Tuning a minibinder against archaeal ribosomal protein uL30

The target was uL30, a protein of the large ribosomal subunit in Archaea. Its site was a patch of helices and adjoining loops, where an exposed tryptophan and leucine lay among charged side chains.

Target sequence, possibly a single domain: MTWAIVRIRGHVRRSAAVEDTLRMLRLTRTNHCVILSQNDATRGMVRKVKDFVTWGDISAETVAKLLLKRGRSDGNGRIDDAYVKSNSKFKSIWDFAQALTKGEANVNDIRGLRPVLRLHPPRGGFKAIKRPFRDFGDLGYRGEAINPLLDSMIAEEAS

Starting binder, 63 residues in three helices: QSEEEEDAEYAEQYQQMTAELLRVYLKINQYQLRRAGPDDIKARRYYERLIALIEKRLAELAQ

Backbone model:
């Protein structure tokens, strides 16, 4: 089981622990996204920063779209099937995305892939970045609803 | 690996994708084909083959 975690609030007041946890997650700016395995450590970190992030269960299709549209290598090059084949044991982005969502792979299994995805602000904006998703806001766990959010953050004009 | 084997692998993957994801791949392969140099026959043929496979699958999904 794998989460996508997006930082949606930039203001951090008086909490070194929150700031340290955001840094450990590599979520140093708003609209940055990381993809991490769901385990006790990740659950603990996400709980500490729950007032600054939204997260949920990412699908293989969404992973593939994220990597194709927003994925970058250390050399700032785009990620494609050839890159994945040359820099991992996987045959393609799709092969990797399926393994990743099953918890059978991690982002660091692709050599040189930057672990942070820089996303656009969501088209149409957020509903309320200081309210939980369950209360018609944006913060916290949103399950599979993370996928349409991510789609709205990677959509771009044709070309 | 032969082109036939490679095409079969991509076709299998494309059968698992939604039309939306296939259209993302289509745009990317079309872009790469336009960027390929006129003397890079291998790259141009590679992208042409993938485009054909994606378009075939999209046509199947439109039925």
């Amino acid at each position: 089981m794998t989460w996508a975690i997006v930082r949606i609030r930039g203001h951090v007041r008086r909490s070194a622990a929150v700031e340290d946890t955001l840094r450990m997650l590599r979520l140093t700016r708003t609209n940055h996204c990381v993809i991490l395995s769901q385990n006790d450590a990740t659950r603990g970190m996400v709980r500490k920063v729950k007032d600054f992030v939204t997260w949920g269960d990412i699908s293989a299709e969404t992973v593939a779209k994220l990597l194709l549209k927003r994925g970058r290598s250390d050399g700032n090059g785009r990620i494609d099937d050839a890159y994945v084949k040359s820099n991992s044991k996987f045959k393609s982005i799709w092969d990797f995305a399926q393994a990743l969502t099953k918890g059978e792979a991690n982002v660091n299994d692709i050599r040189g892939l930057r672990p942070v995805l820089r996303l656009h602000p969501p088209r149409g904006g957020f509903k309320a970045i200081k309210r939980p998703f369950r209360d018609f806001g944006d913060l916290g766990y949103r399950g599979e609803a993370i996928n349409p959010l991510l789609d709205s953050m990677i959509a771009e004009e044709a070309s | 690996q032969s082109e036939e084997e490679e095409d079969a692998e991509y076709a299998e993957q494309y059968q698992q994708m939604t039309a939306e994801l296939l259209r993302v791949y289509l745009k990317i392969n079309q872009y790469q084909l336009r960027r390929a140099g006129p003397d890079d026959i291998k790259a141009r043929r590679y992208y042409e083959r993938l485009i054909a496979l994606i378009e075939k699958r999209l046509a199947e999904l439109a039925q």

All structures and effects on binding described here were computed, and none was measured.

At the start, the binder's first helix and the following loop lay against target Trp94, while its second helix ran across target Glu61, Ala64, Lys65 and Leu68. Each mutant was made from, and compared with, the best design up to that point, called the parent sequence.

The first mutant was Thr18→His/Leu21→Ser. Binder Thr18, in the loop, had hydrogen bonded to target Glu61, and Leu21, in the second helix, had nestled against target Glu61, Ala64 and Trp94. The pair was predicted to be strongly deleterious and was dropped. The model could no longer place the binder reliably. A small polar serine probably left a hydrophobic patch uncovered, and histidine may have fitted the loop poorly, but either change could have been responsible.

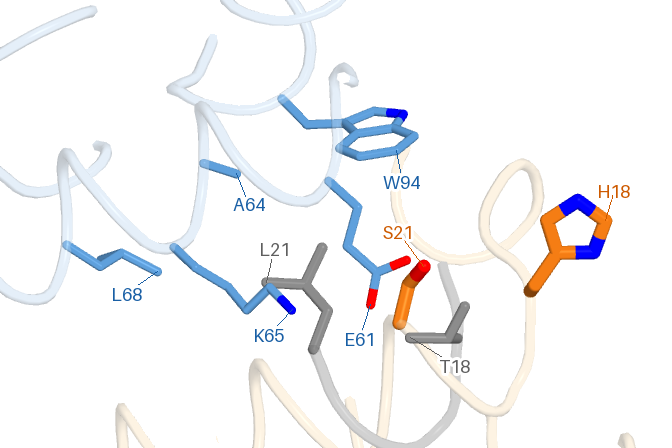
Thr18→His and Leu21→Ser near target Glu61, Ala64 and Trp94, with old side chains in gray, new ones in orange and target residues in blue. Dashes in these pictures mark polar contacts in a single prediction; the text counts only contacts that most of the models share.

Glu9→Met replaced a first-helix residue that had no lasting contact with the target. This mutant was a better predicted binder and became the parent sequence. Met9 rested against target Lys91, while binder Tyr10 gained contact with target Asp81 and binder Leu21 with target Lys65. Lysine has a long hydrocarbon stem beneath its charge, which likely offered the flexible methionine a surface to lie along.

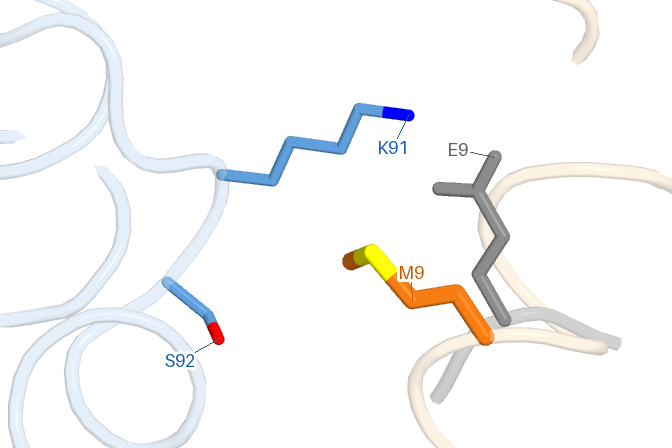
Glu9→Met with target Lys91 and Ser92.

Val24→Leu/Tyr31→Trp altered the second helix, where the valine had touched target Leu68 and Lys69 and the tyrosine had grazed target Arg78. Together they were predicted to stabilize the complex, and both were kept. Leu24 reached target Lys65 as well as the valine's partners, though binder Leu21 lost touch with that lysine. Trp31 had no consistent partner at this stage. The longer reach of leucine is a plausible explanation, but neither change was tested alone.

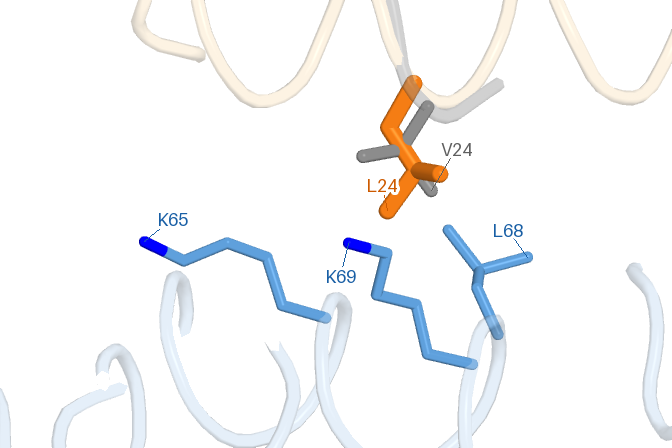
Val24→Leu beside target Lys65, Leu68 and Lys69.

Next came Gln13→His/Tyr25→Phe. In the first helix, Gln13 had hydrogen bonded to target Ser92 and leaned on Trp94; in the second, Tyr25 had met target Leu68 and hydrogen bonded to Asp81. The prediction was neutral, so the parent sequence stayed. His13 preserved the glutamine's contacts and added target Asp95. Phe25 retained target Leu68 and exchanged Asp81 for Ile93, and binder Tyr10 picked up target Ser92. Each replacement seemed to do enough of the old residue's job.

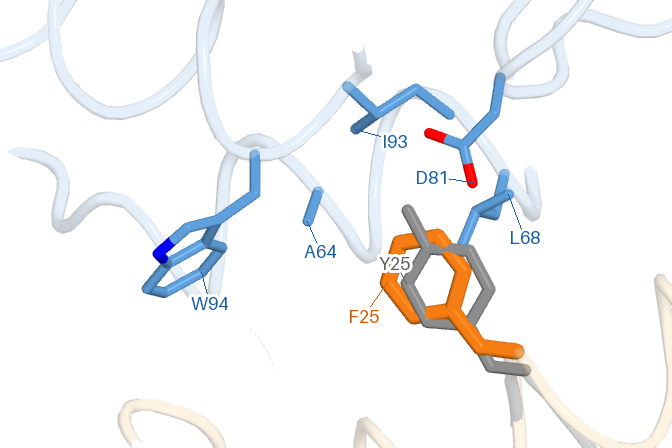
Tyr25→Phe among target Leu68, Asp81, Ile93 and Trp94.

Ile41→Glu put a charge on the third helix, at a position with no regular target partner. By the model, the mutant was about as likely to bind as before, and it was not retained. The glutamate found no partner either, presumably because it lay too far from the interface.

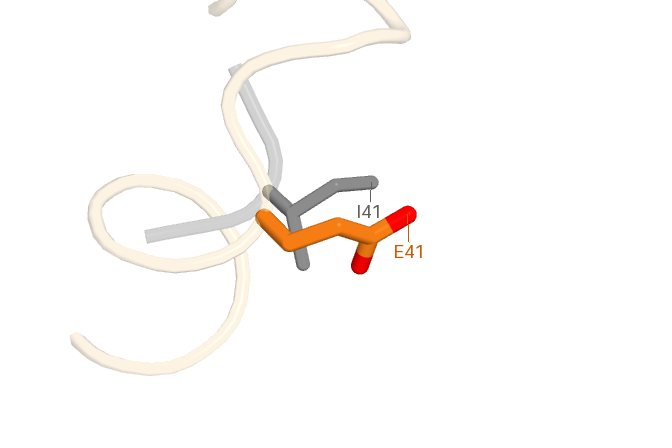
Ile41→Glu, with no target residue near enough to show.

Gln32→Phe removed a second-helix hydrogen bond to target Asp80. The change was predicted to be beneficial and was carried forward. The ring lay against target Arg78 and Asp80, and contacts appeared elsewhere: binder Ile28 with target Arg78, binder Tyr46 with target Ala82, and binder Leu21 with target Lys65 again. An aromatic face can sit well against arginine, and broader packing on this part of the target probably outweighed an exposed hydrogen bond, for which water competes.

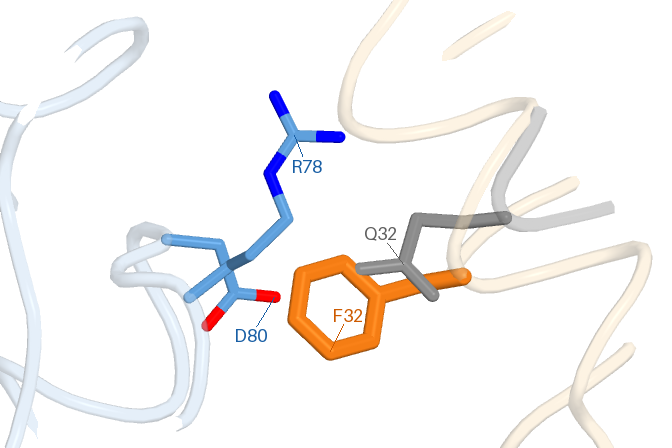
Gln32→Phe next to target Arg78 and Asp80.

Asp39→Ser changed a binder loop residue that had made no persistent target contact. It was predicted to be neutral and was left behind. Serine also stayed clear of the target, suggesting that the charge here mattered little to the interface.

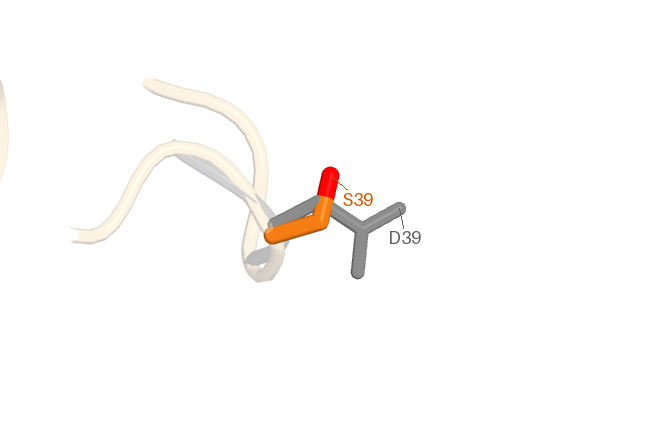
Asp39→Ser, with no target residue within drawing distance.

In Arg23→Glu/Tyr46→Arg, the second-helix arginine had lacked a steady partner, while the third-helix tyrosine had touched target Ala82. The result was a far poorer predicted binder, which was discarded. Glu23 did not engage the target, and Arg46 only brushed target Asp81 and Ala82. Lost aromatic packing may have hurt, as may the charge reversal at binder position 23, and the two effects could not be separated.

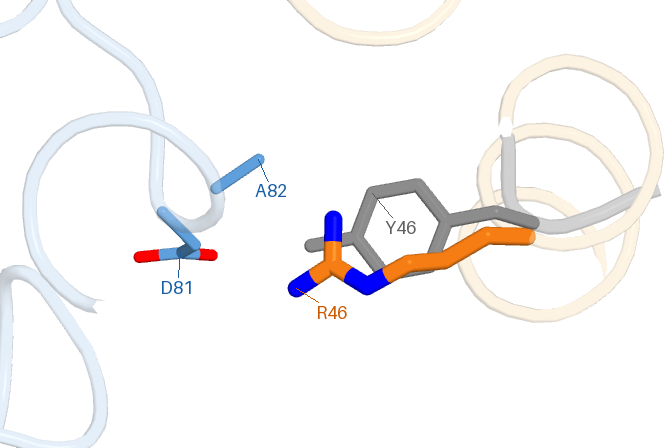
Tyr46→Arg near target Asp81 and Ala82.

Leu21→Ile reshaped the side chain lying among target Glu61, Ala64, Lys65 and Trp94. The predicted stability of the complex hardly moved, and leucine was retained. Isoleucine kept all those partners but Ala64. Binder Gln16 lost its hydrogen bond to target Gln98 and binder Thr18 let go of target Glu61, while binder Tyr25 gained a hydrogen bond to the backbone of target Trp94. The gains and losses apparently balanced.

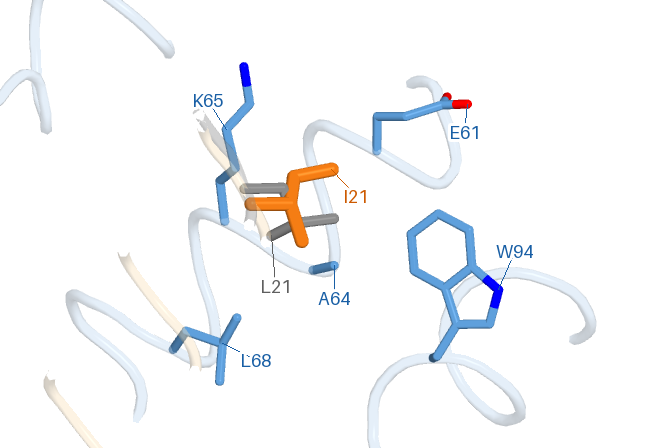
Leu21→Ile among target Glu61, Ala64, Lys65 and Trp94.

Gln16→Asn/Glu20→His involved both sides of the binder's first loop. Gln16 had hydrogen bonded to target Trp94 and Gln98, and Glu20 had formed a salt bridge with target Lys65 while sitting near the like charges of target Glu61 and Asp151. The combination was predicted to be neutral and was not adopted. The shorter Asn16 scarcely reached the tryptophan, His20 hydrogen bonded to the lysine, and binder Tyr25 lost target Asp81. Relief of charge repulsion may have offset the lost bonds.

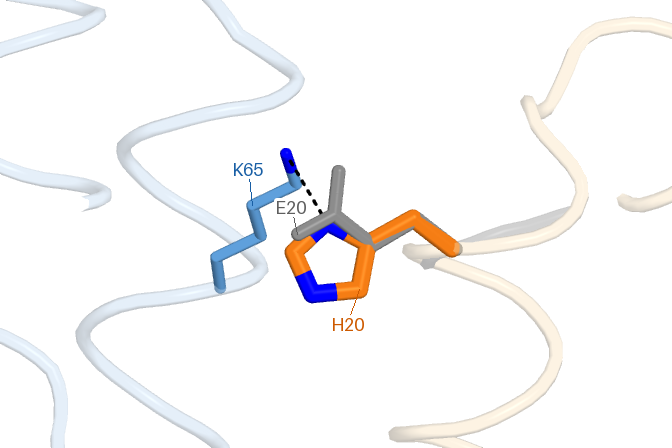
Glu20→His beside target Lys65.

Gln16→Gly/Lys27→Tyr removed that same glutamine side chain and replaced a second-helix lysine that had skimmed target Glu157. The model rated it about equally likely to bind, leaving the parent sequence in place. Gly16 had no stable contact, whereas Tyr27 hydrogen bonded to target Arg78 and lay against it and Glu157. Binder Gln1 reached target Lys85 and binder Ile28 reached target Asp80, but binder Tyr25 again lost target Asp81. Gains in one region perhaps paid for losses in another.

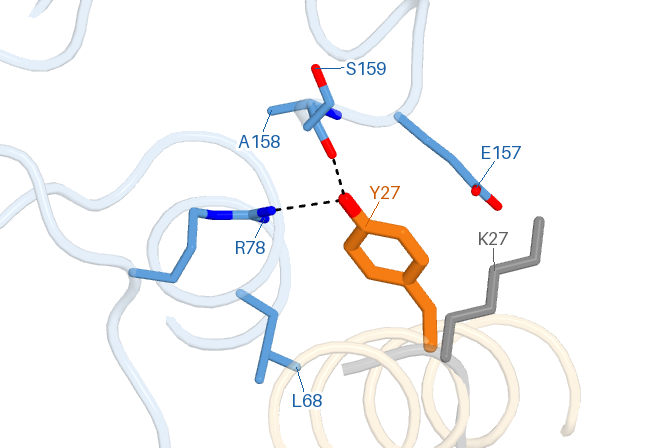
Lys27→Tyr with target Leu68, Arg78 and Glu157.

Thr18→Trp exchanged the loop residue that hydrogen bonded to target Glu61. It was predicted to destabilize the complex severely and was rejected. No dependable binding arrangement emerged, so new contacts could not be assigned. The loop probably had little room for a large ring, which would also fit the earlier mutant carrying histidine here.

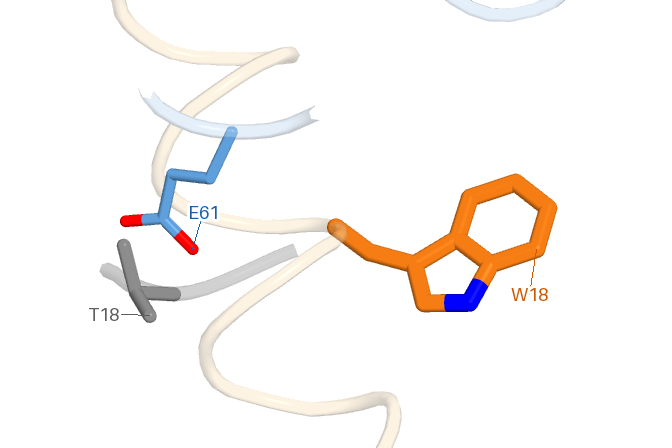
Thr18→Trp near target Glu61, with the mutant overlaid on the pose of the parent sequence.

Leu21→Phe/Trp31→Gln changed the leucine beside target Ala64 and Trp94, along with a tryptophan that by now rested on target Arg78. This mutant was much less likely to bind, by the model, and was set aside. Phe21 kept the leucine's partners, but Gln31 only grazed the arginine. Binder Glu20 lost its salt bridge to target Lys65 and moved away from Glu61, and binder Ile28 lost target Arg78. The bulkier phenylalanine may have shifted the helix, the missing tryptophan may have loosened its far end, or both.

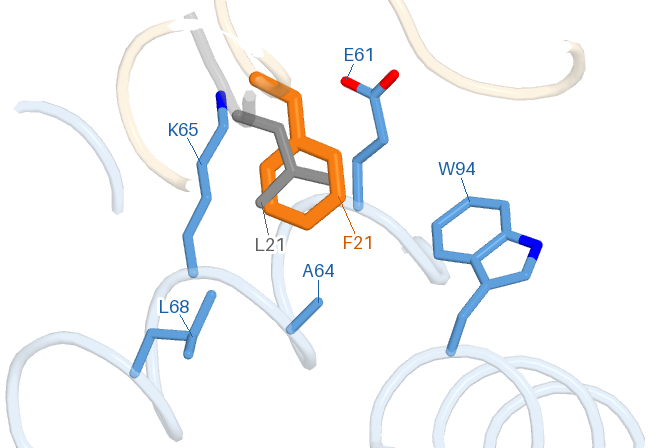
Leu21→Phe among target Glu61, Ala64, Lys65 and Trp94.

Glu20→Val took away the acid that paired with target Lys65 near target Glu61 and Asp151. Its predicted effect was neutral, and glutamate stayed. Valine still touched the lysine. As with histidine here, losing attraction and repulsion together may have come out roughly even.

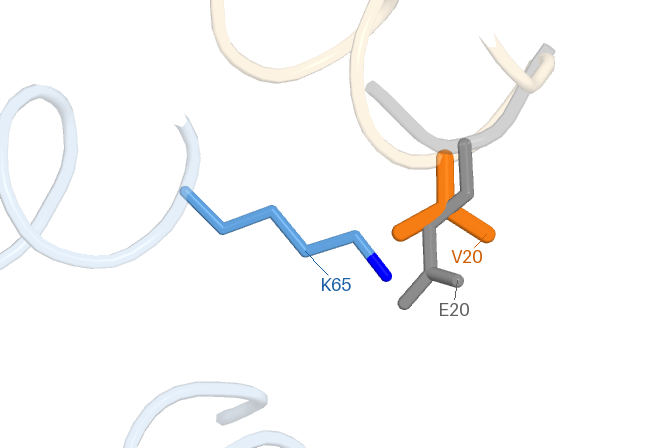
Glu20→Val beside target Lys65.

Leu50→Tyr altered a third-helix residue in only marginal contact with target Asp81. The change was predicted to be highly deleterious and was not kept. Tyrosine made no sustained target contact, so the interface contacts did not explain the result. Disturbed packing between the binder's own helices is one possibility.

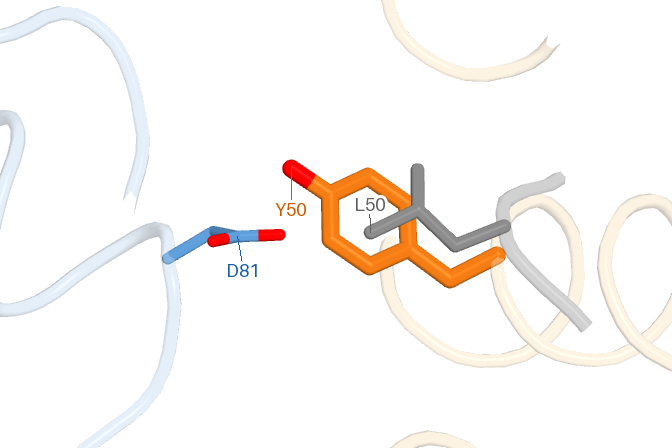
Leu50→Tyr near target Asp81.

Tyr10→His/Tyr25→Met replaced tyrosines in the first and second helices. Both had touched target Asp81, and Tyr25 had also covered target Leu68. A much poorer predicted binder resulted, and the parent sequence stood. The binder sat differently on the target, with His10 disengaged and Met25 against target Lys65. Since the mutant containing Phe25 was tolerated, the ring there may have mattered more than the hydroxyl, though the loss of Tyr10 could equally have been the cause.

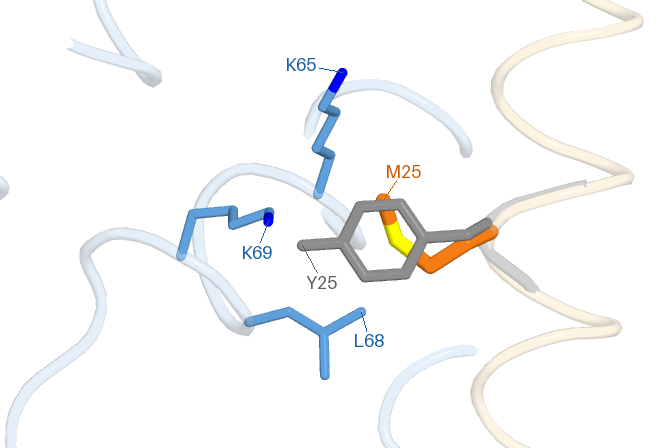
Tyr25→Met with target Lys65, Leu68 and Lys69, the old binder overlaid on the new pose.

The best design overall carried Glu9→Met/Val24→Leu/Tyr31→Trp/Gln32→Phe. It was a far better predicted binder than the starting design, and its interface was modelled with confidence.

Final sequence: QSEEEEDAMYAEQYQQMTAELLRLYLKINQWFLRRAGPDDIKARRYYERLIALIEKRLAELAQ

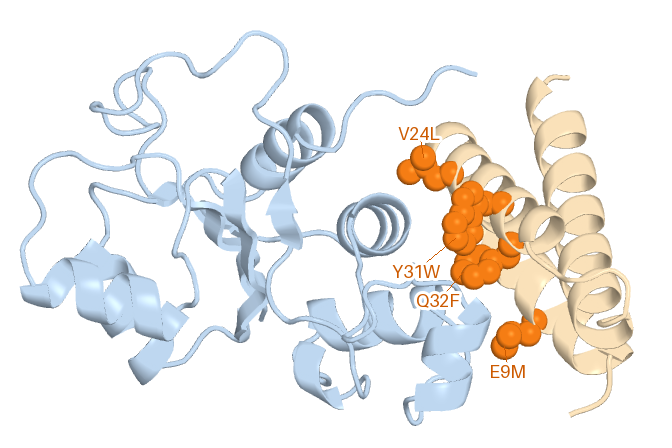
The final complex, with the target in pale blue, the binder in pale orange and side chains that differ from the start as orange spheres.

For this target, the predictions favored a hydrophobic center, with binder Met17, Leu21, Leu24, Tyr25 and Ile28 covering target Trp94, Ala64, Leu68 and Lys65. Binder position 21 suited leucine or isoleucine, position 25 appeared to suit an aromatic ring, and position 13 a hydrogen-bonding partner for target Ser92. Position 18 did best with its small, polar threonine facing target Glu61. At the charged rim, the model favored large nonpolar side chains: binder Met9 against target Lys91, and binder Phe32, accompanied by Trp31, against target Arg78. Binder positions 16, 20, 39 and 41 were more forgiving.

The clearest things to avoid, by these predictions, were tryptophan at binder position 18 and tyrosine at 50. Serine or phenylalanine at 21, histidine at 18, glutamate at 23, methionine at 25 and the replacements of Tyr10, Trp31 and Tyr46 also appeared in strongly disfavored mutants, but only in pairs, so their individual costs remained uncertain.